The target is a DUF4154 domain-containing protein from Bacteroidota.

Target sequence: MLHLKYIRNFFTVICFLLSASQMAAQVKGTPENIMSSFIYNFTAYLTWPVEETKAPFKIIVLGSNEFFQPLNYIAGVKMVKGRKIEVKLITKESEIEPCHILVVSEDFQKSLLTLNDNELLHETVIITNCLGCLTKGASINFVSVNEKIHFEINKKALDIKSIKASSQLLKLAVKVI

Starting binder: MEDFAGLSREEFLELAREYRSRLEDDPDDEEAREAYEYAIFFYAGMYGDGDIEEAEEIVDESF

A model of the two together, with the target as the first chain:
């Protein structure tokens, strides 16, 4: 009686713990949810050359509702260096406006050369998640290493824009050019 | 730098706590500092909302 009761309760607790472990081992949400968390993480390690302390910290998402929704959620609950975060979803390059971060969906990767030359983006960190996009004009590109999210940095592109990436961020990247 | 990516939530926290403890014993332990910073960064991205300070607080609560 007592042994069977403890064994059943013990097994129930183990099953619950195993289920929680599987949920914890699964990547929370979509890959874009996780990458959006990393995008916010990056803001702690980047310094833009001009600080407008009263204006919002601005993030533009080109073409990806999957990035827009999690970034917009973060914007509702977080700040960047005391500034409110404004997130805007656009679907056309003609809607580009000055911003601190531009997230370019993979579907718009062909536009990276044009975007990299756009004068409105001269102080903008361009973030992508596509093969080879770091050399096509991205400042930071997400990559998969052993099926886990990592990132690579184009430090030269950031230096041209006078955007400083801390040495700590550079050490965390799997590649820096 | 060793690739610690792919650790579970608990593995990241355990790693961070271990290297934090090494830094308490030897603040000049650069290997421990880099590993701690790595664990905090990836924990915040993978399991948090990217807030580094919140991740550090979670580690400190168990320290």
């Amino acid at each position: 009686m007592l042994h069977l009761k403890y064994i059943r309760n013990f097994f129930t607790v183990i099953c619950f713990l195993l289920s929680a472990s599987q949920m914890a081992a699964q990547v929370k949400g979509t890959p874009e949810n996780i990458m959006s968390s990393f995008i916010y993480n990056f803001t702690a390690y980047l310094t833009w050359p001009v600080e407008e302390t009263k204006a919002p910290f601005k993030i533009i998402v080109l073409g990806s509702n999957e990035f827009f929704q999690p970034l917009n959620y973060i914007a509702g609950v977080k700040m960047v260096k005391g500034r409110k975060i404004e997130v805007k979803l656009i679907t056309k390059e003609s809607e580009i406006e000055p911003c601190h971060i531009l997230v370019v969906s993979e579907d718009f990767q062909k536009s990276l050369l044009t975007l990299n030359d756009n004068e409105l983006l001269h102080e903008t960190v361009i973030i992508t998640n596509c093969l080879g996009c770091l050399t096509k004009g991205a400042s930071i590109n997400f990559v998969s290493v052993n099926e886990k999210i990592h990132f690579e940095i184009n430090k030269k592109a950031l230096d041209i824009k006078s955007i400083k990436a801390s040495s700590q961020l550079l050490k965390l990247a799997v590649k820096v050019i | 730098m060793e690739d610690f990516a792919g650790l579970s939530r608990e593995e990241f926290l355990e790693l961070a706590r271990e290297y934090r403890s090494r830094l308490e014993d030897d603040p000049d332990d650069e290997e421990a500092r880099e590993a701690y910073e790595y664990a905090i960064f990836f924990y915040a991205g993978m399991y948090g909302d990217g807030d580094i300070e919140e991740a550090e607080e979670i580690v400190d609560e168990s320290f």

Every structure and outcome here is computed rather than measured.

What happens to binding when the binder carries Y to F at positions 38 and 47? Prediction: It probably weakens against the baseline, the best design so far. In the binder's second helix, Y38 rests on target L172, while Y47 has no steady contact. Without their hydroxyls the binder docks differently, and its new F38 meets target F38 and H150.

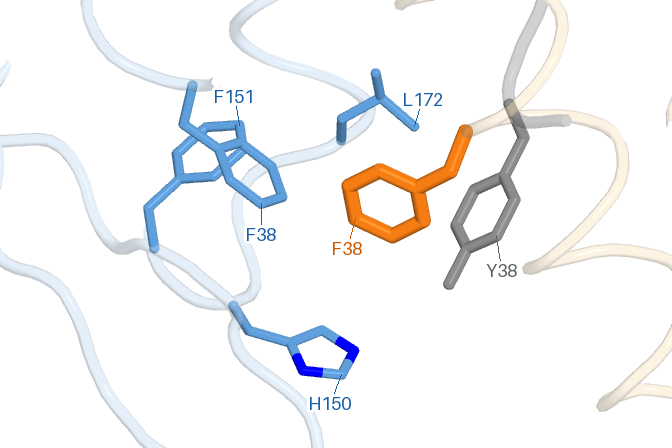
Y to F at position 38 near target F38, H150 and L172, with the old side chain gray, the new one orange and the target's residues blue. Dashes in these pictures mark polar contacts in a single prediction; only those that persist from model to model count as bonds in the text.

How does F to V at position 42, with G to H at 50, rank against the baseline? Prediction: Far below, with no reliable placement on the target. Binder F42 lies against target F38 and H150, which valine may be too short to reach. Histidine also adds bulk where the loop's G50 skims target S37, Y40 and N41.

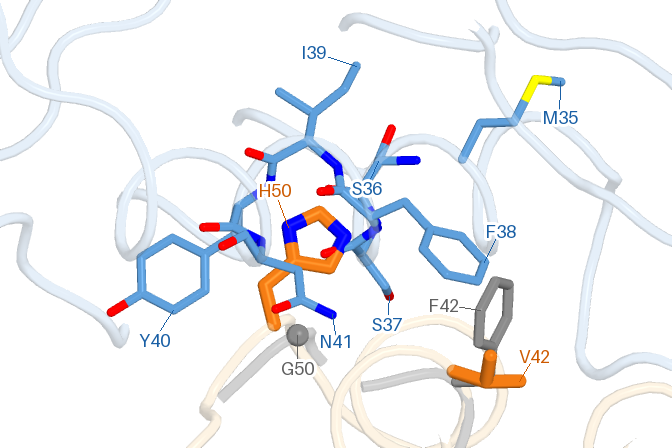
F to V at position 42 and G to H at 50, overlaid on the earlier pose near target S37, F38 and N41.

Does binding shift with A to N at position 44 and D to E at 51? Prediction: It drops sharply, and the docking becomes uncertain. Binder A44 grazes target S37 and N41, perhaps leaving little room for asparagine. Binder D51 forms a salt bridge with target K78, and glutamate keeps that charge but may misplace it.

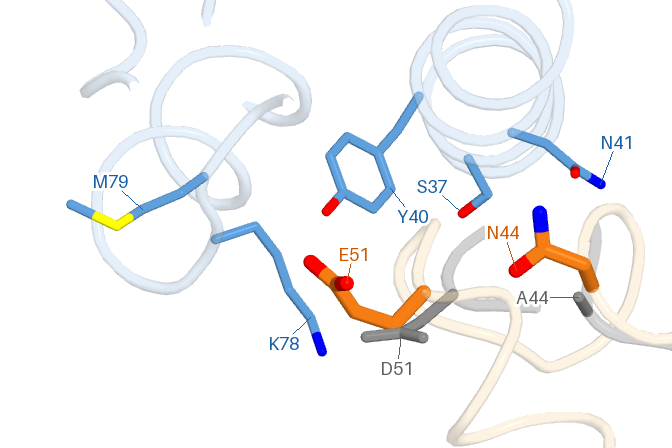
A to N at position 44 and D to E at 51, overlaid on the earlier pose near target S37, N41 and K78.

What follows from A to R at position 5 and G to P at 50? Prediction: Binding is much weaker, with no convincing arrangement. Arginine brings a positive charge to where binder A5 touches target K148 and H150, and proline restricts a flexible loop. Either could be responsible.

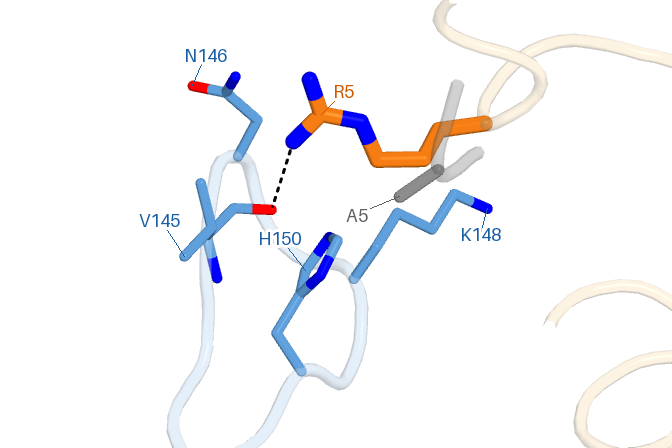
A to R at position 5 near target K148 and H150.

Where does a variant with E to N at position 37 and G to Y at 48 rank? Prediction: Below the baseline. The binder repositions, and its residue 37 brushes target L172 instead of Q168. The backbone hydrogen bond from binder G48 to target S37 disappears, and tyrosine finds no lasting partner.

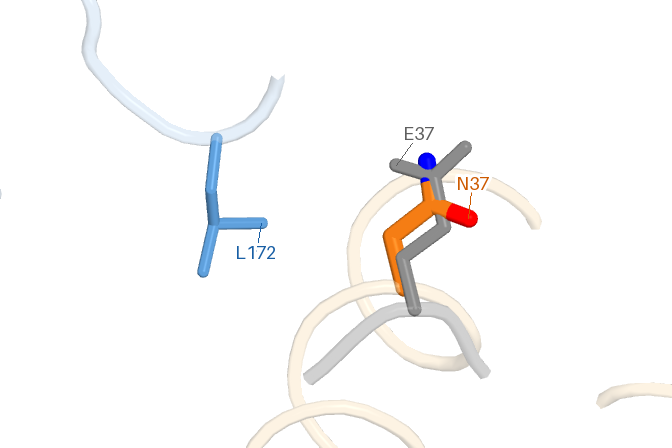
E to N at position 37 near target L172, with the old binder overlaid on the new pose.

Which way does binding move with D to E at position 3 and G to E at 6? Prediction: Downward. Both sit in the binder's opening loop, where D3 hydrogen-bonds to target H150 and G6 grazes target K148. The variant docks differently and loses both contacts, leaving E3 just touching target Y73.

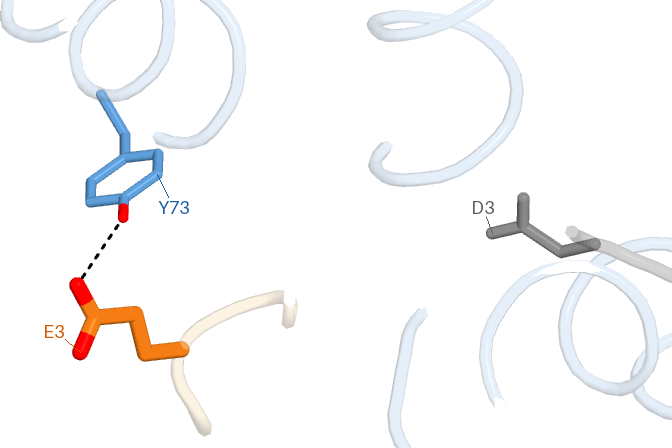
D to E at position 3 near target Y73, with the old binder overlaid on the new pose.

What happens with R to L at position 9 and M to I at 46? Prediction: Binding probably deteriorates a great deal. Binder position 9, in the first helix, has no steady contact either way. Binder M46 nestles against target I34 and F38, whereas I46, in a changed orientation, makes a backbone hydrogen bond to target N41. A branched side chain may fit the original spot poorly.

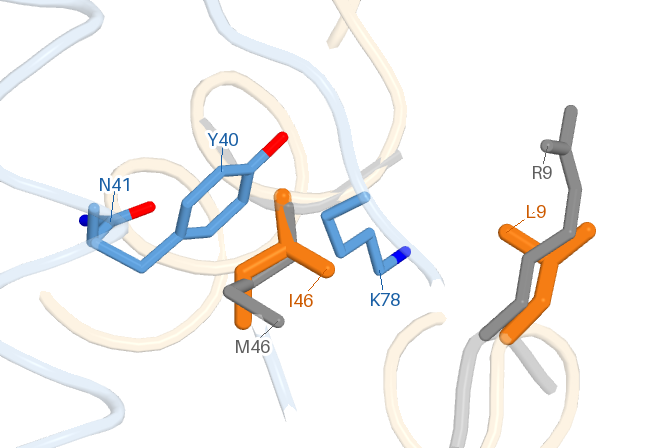
M to I at position 46 and R to L at 9, with target Y40, N41 and K78 and the old binder overlaid on the new pose.

How does F to Y at position 42, with M to Q at 46, compare? Prediction: It ranks above the baseline, and both replacements carry forward. Binder Y42 keeps the ring contacts with target F38 and H150, adds one with L172, and hydrogen-bonds to that leucine's backbone. Binder Q46 lies against target F38 and K148. Elsewhere, binder Y47 gains a hydrogen bond to target K148 as binder D3 loses its bond to target H150. The added hydroxyl plausibly helps, though neither replacement is tested alone.

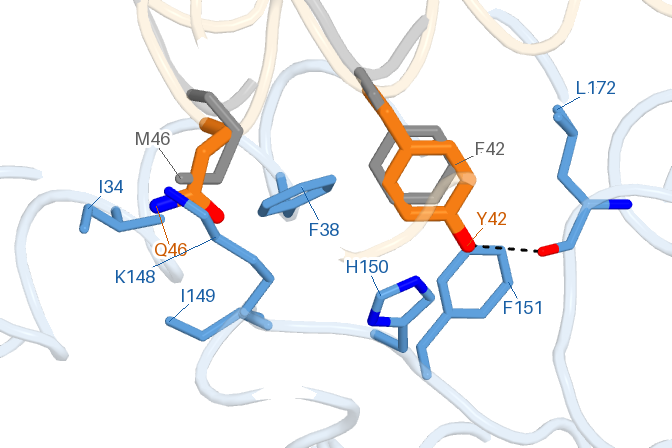
F to Y at position 42 and M to Q at 46 near target F38, K148, H150 and L172.

On this baseline, does binding shift with Y to F at positions 38 and 47? Prediction: It shifts downward. The binder's F38 still touches target L172, but its F47 cannot hydrogen-bond to target K148, and its Q46 loses that lysine too. This points toward the hydroxyl at 47, although the same pair also fared worse before that bond existed.

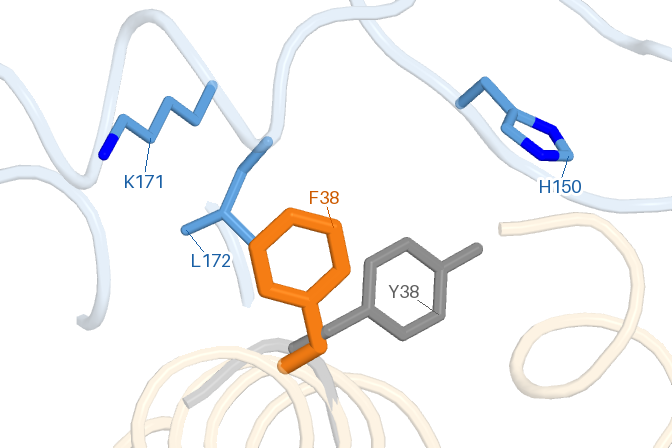
Y to F at position 38 near target H150, K171 and L172.

What do E to T at position 37 and G to S at 48 do? Prediction: Binding falls steeply, and no dependable complex emerges. Binder E37 now hydrogen-bonds to target Q168, a reach threonine may not manage. Binder G48 bonds to target S37 through its backbone, possibly in a shape that favors glycine.

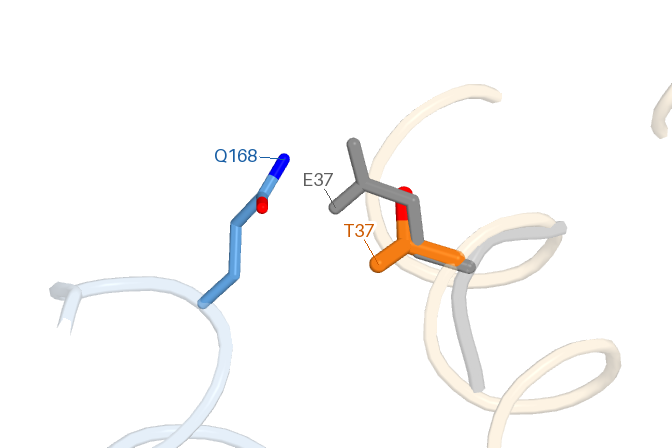
E to T at position 37, overlaid on the earlier pose near target Q168.

Where does Y to W at positions 42 and 47 rank? Prediction: Far below the baseline. Binder W42 touches target F38, I149 and H150 but gives up L172 and its hydrogen bond. Binder positions 46 and 47 both lose target K148, with W47 only grazing target K28. Larger rings seem a poor substitute for well-placed hydroxyls.

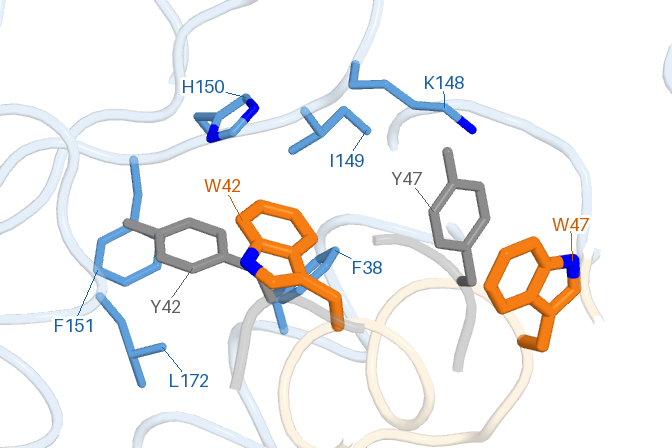
Y to W at positions 42 and 47 near target F38, K148, H150 and L172.

Is binding altered by G to W at position 6 and I to Y at 52? Prediction: It declines sharply, leaving the binder's placement unresolved. Binder G6 skims target N146 and K148, while I52, in the third helix, sits against target N41 and Y45. A large ring could crowd either spot.

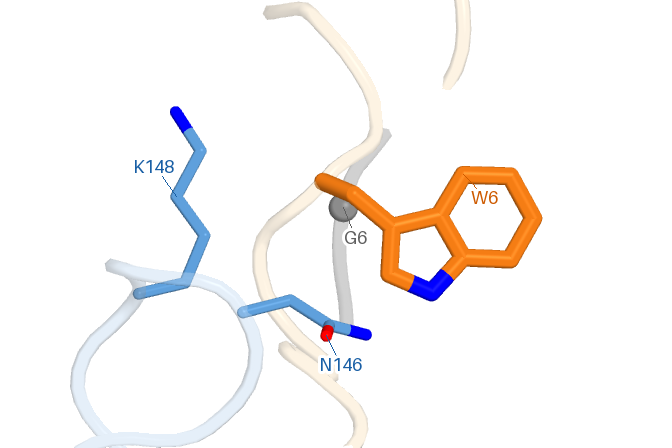
G to W at position 6, overlaid on the earlier pose near target N146 and K148.

What happens with D to E at position 3 and F to E at 41? Prediction: Binding is much poorer, without a credible docking. Binder D3 has no steady contact by now, but F41 fills a largely hydrophobic pocket formed by target F38, N41, F42, Y45, F151, L169 and L172. Burying a charge there is probably costly.

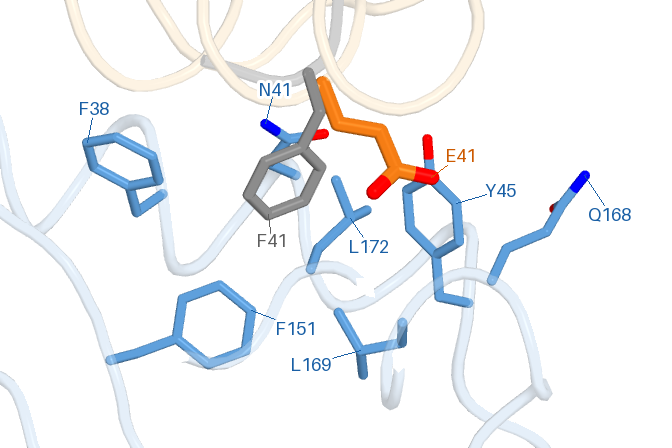
F to E at position 41, overlaid on the earlier pose near target F38, Y45, F151 and L169.

How does D to E at position 3, with E to L at 24, rank? Prediction: Above the baseline, so both replacements are kept. Neither the binder's loop position 3 nor its first-helix position 24 holds the target before or after, and binder Q46 loses target K148. The contacts do not explain this gain.

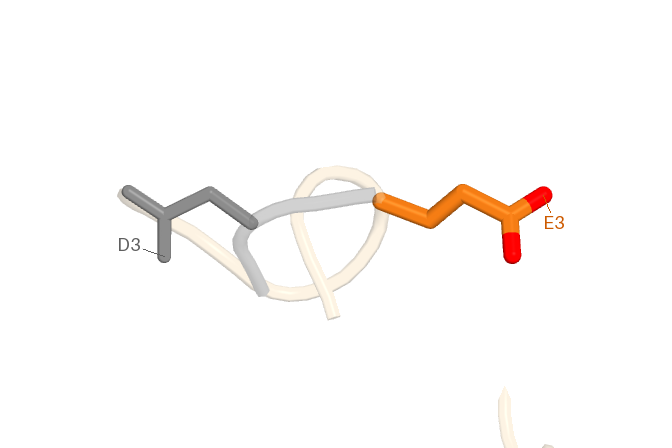
D to E at position 3, with the old binder overlaid on the new pose and no target residue close enough to draw.

Does binding move with R to V at position 9 and Y to N at 42? Prediction: It moves far downward. Binder position 9 stays out of steady contact, while N42 merely brushes target F38, losing H150 and L172. Binder Q46 slides from target I34 to F38. The missing ring is the likelier cause.

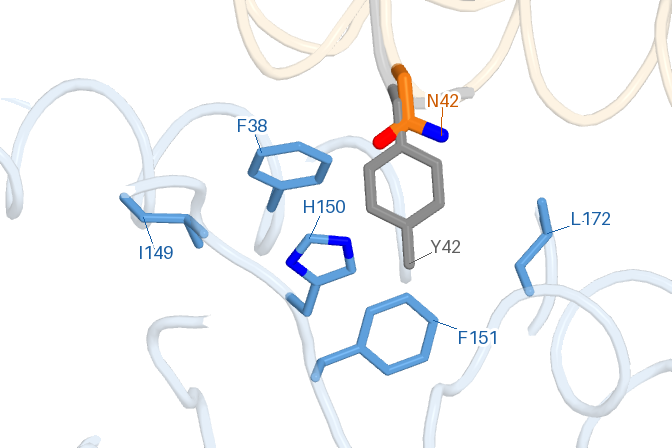
Y to N at position 42 near target F38, H150 and L172.

What results from F to L at position 41 and Q to M at 46? Prediction: Binding probably suffers badly, and the docking is unreliable. Binder Q46 touches target I34, as methionine did in the starting design. Suspicion therefore falls on leucine, which is hydrophobic but may underfill the pocket around binder F41.

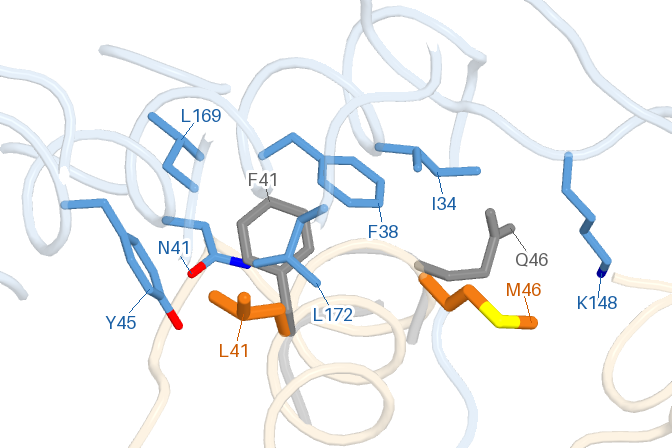
F to L at position 41 and Q to M at 46, overlaid on the earlier pose near target I34, F38, Y45 and L169.

Where does L to H at position 7, with F to Y at 41, stand? Prediction: Far below the baseline, with no trustworthy placement. Binder L7, in the opening loop, has no steady target contact, though it could matter to the fold. Tyrosine at 41 would push a polar hydroxyl into the hydrophobic pocket, perhaps with no room or partner for it.

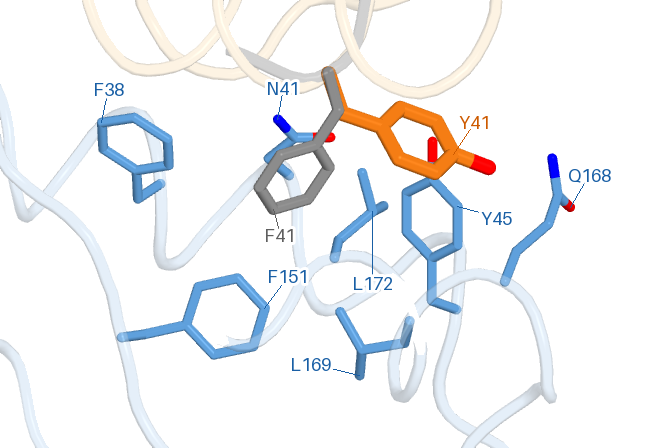
F to Y at position 41, overlaid on the earlier pose near target F38, Y45, F151 and L169.

The best design carries D to E at position 3, E to L at 24, F to Y at 42 and M to Q at 46. It is predicted to bind far better than the start, with a confidently modelled interface.

Final binder: MEEFAGLSREEFLELAREYRSRLLDDPDDEEAREAYEYAIFYYAGQYGDGDIEEAEEIVDESF

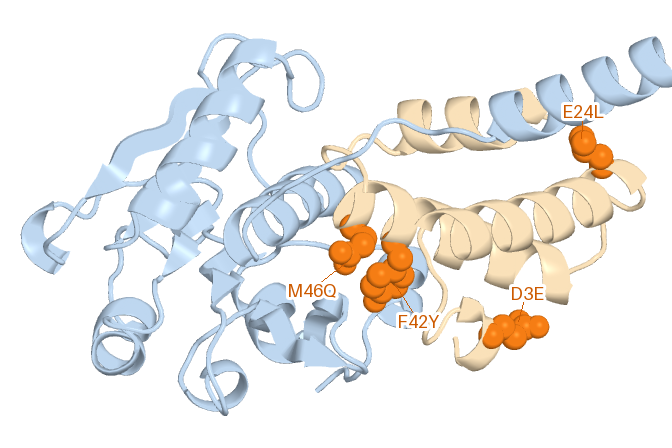
The final complex, with the target pale blue, the binder pale orange and the side chains that differ from the start as orange spheres.

The predictions favor a binder whose second helix sets phenylalanine at 41 into the pocket lined by target F38, F42, Y45, F151, L169 and L172. Next to it, they favor tyrosine at 42, with its ring against target F38 and H150 and a hydrogen bond to the backbone of L172. Binder Y38, Q46 and I52 extend the packing to target L172, I34 and Y45, respectively.

Around this core, the favored design offers acidic side chains: binder E34 pairs with target K171, binder E37 hydrogen-bonds to target Q168, and binder D49, D51 and E54 gather around target K78. Binder G48 adds a backbone bond to target S37.

Since the replacements came in pairs, the warnings are inferences. The predictions argue against charged, smaller or hydroxyl-bearing residues at binder position 41, against valine, asparagine or tryptophan at 42, and against giving up the tyrosines at 38 and 47 together. They also discourage added bulk where the binder passes close to the target at positions 5, 6, 44, 48 and 50.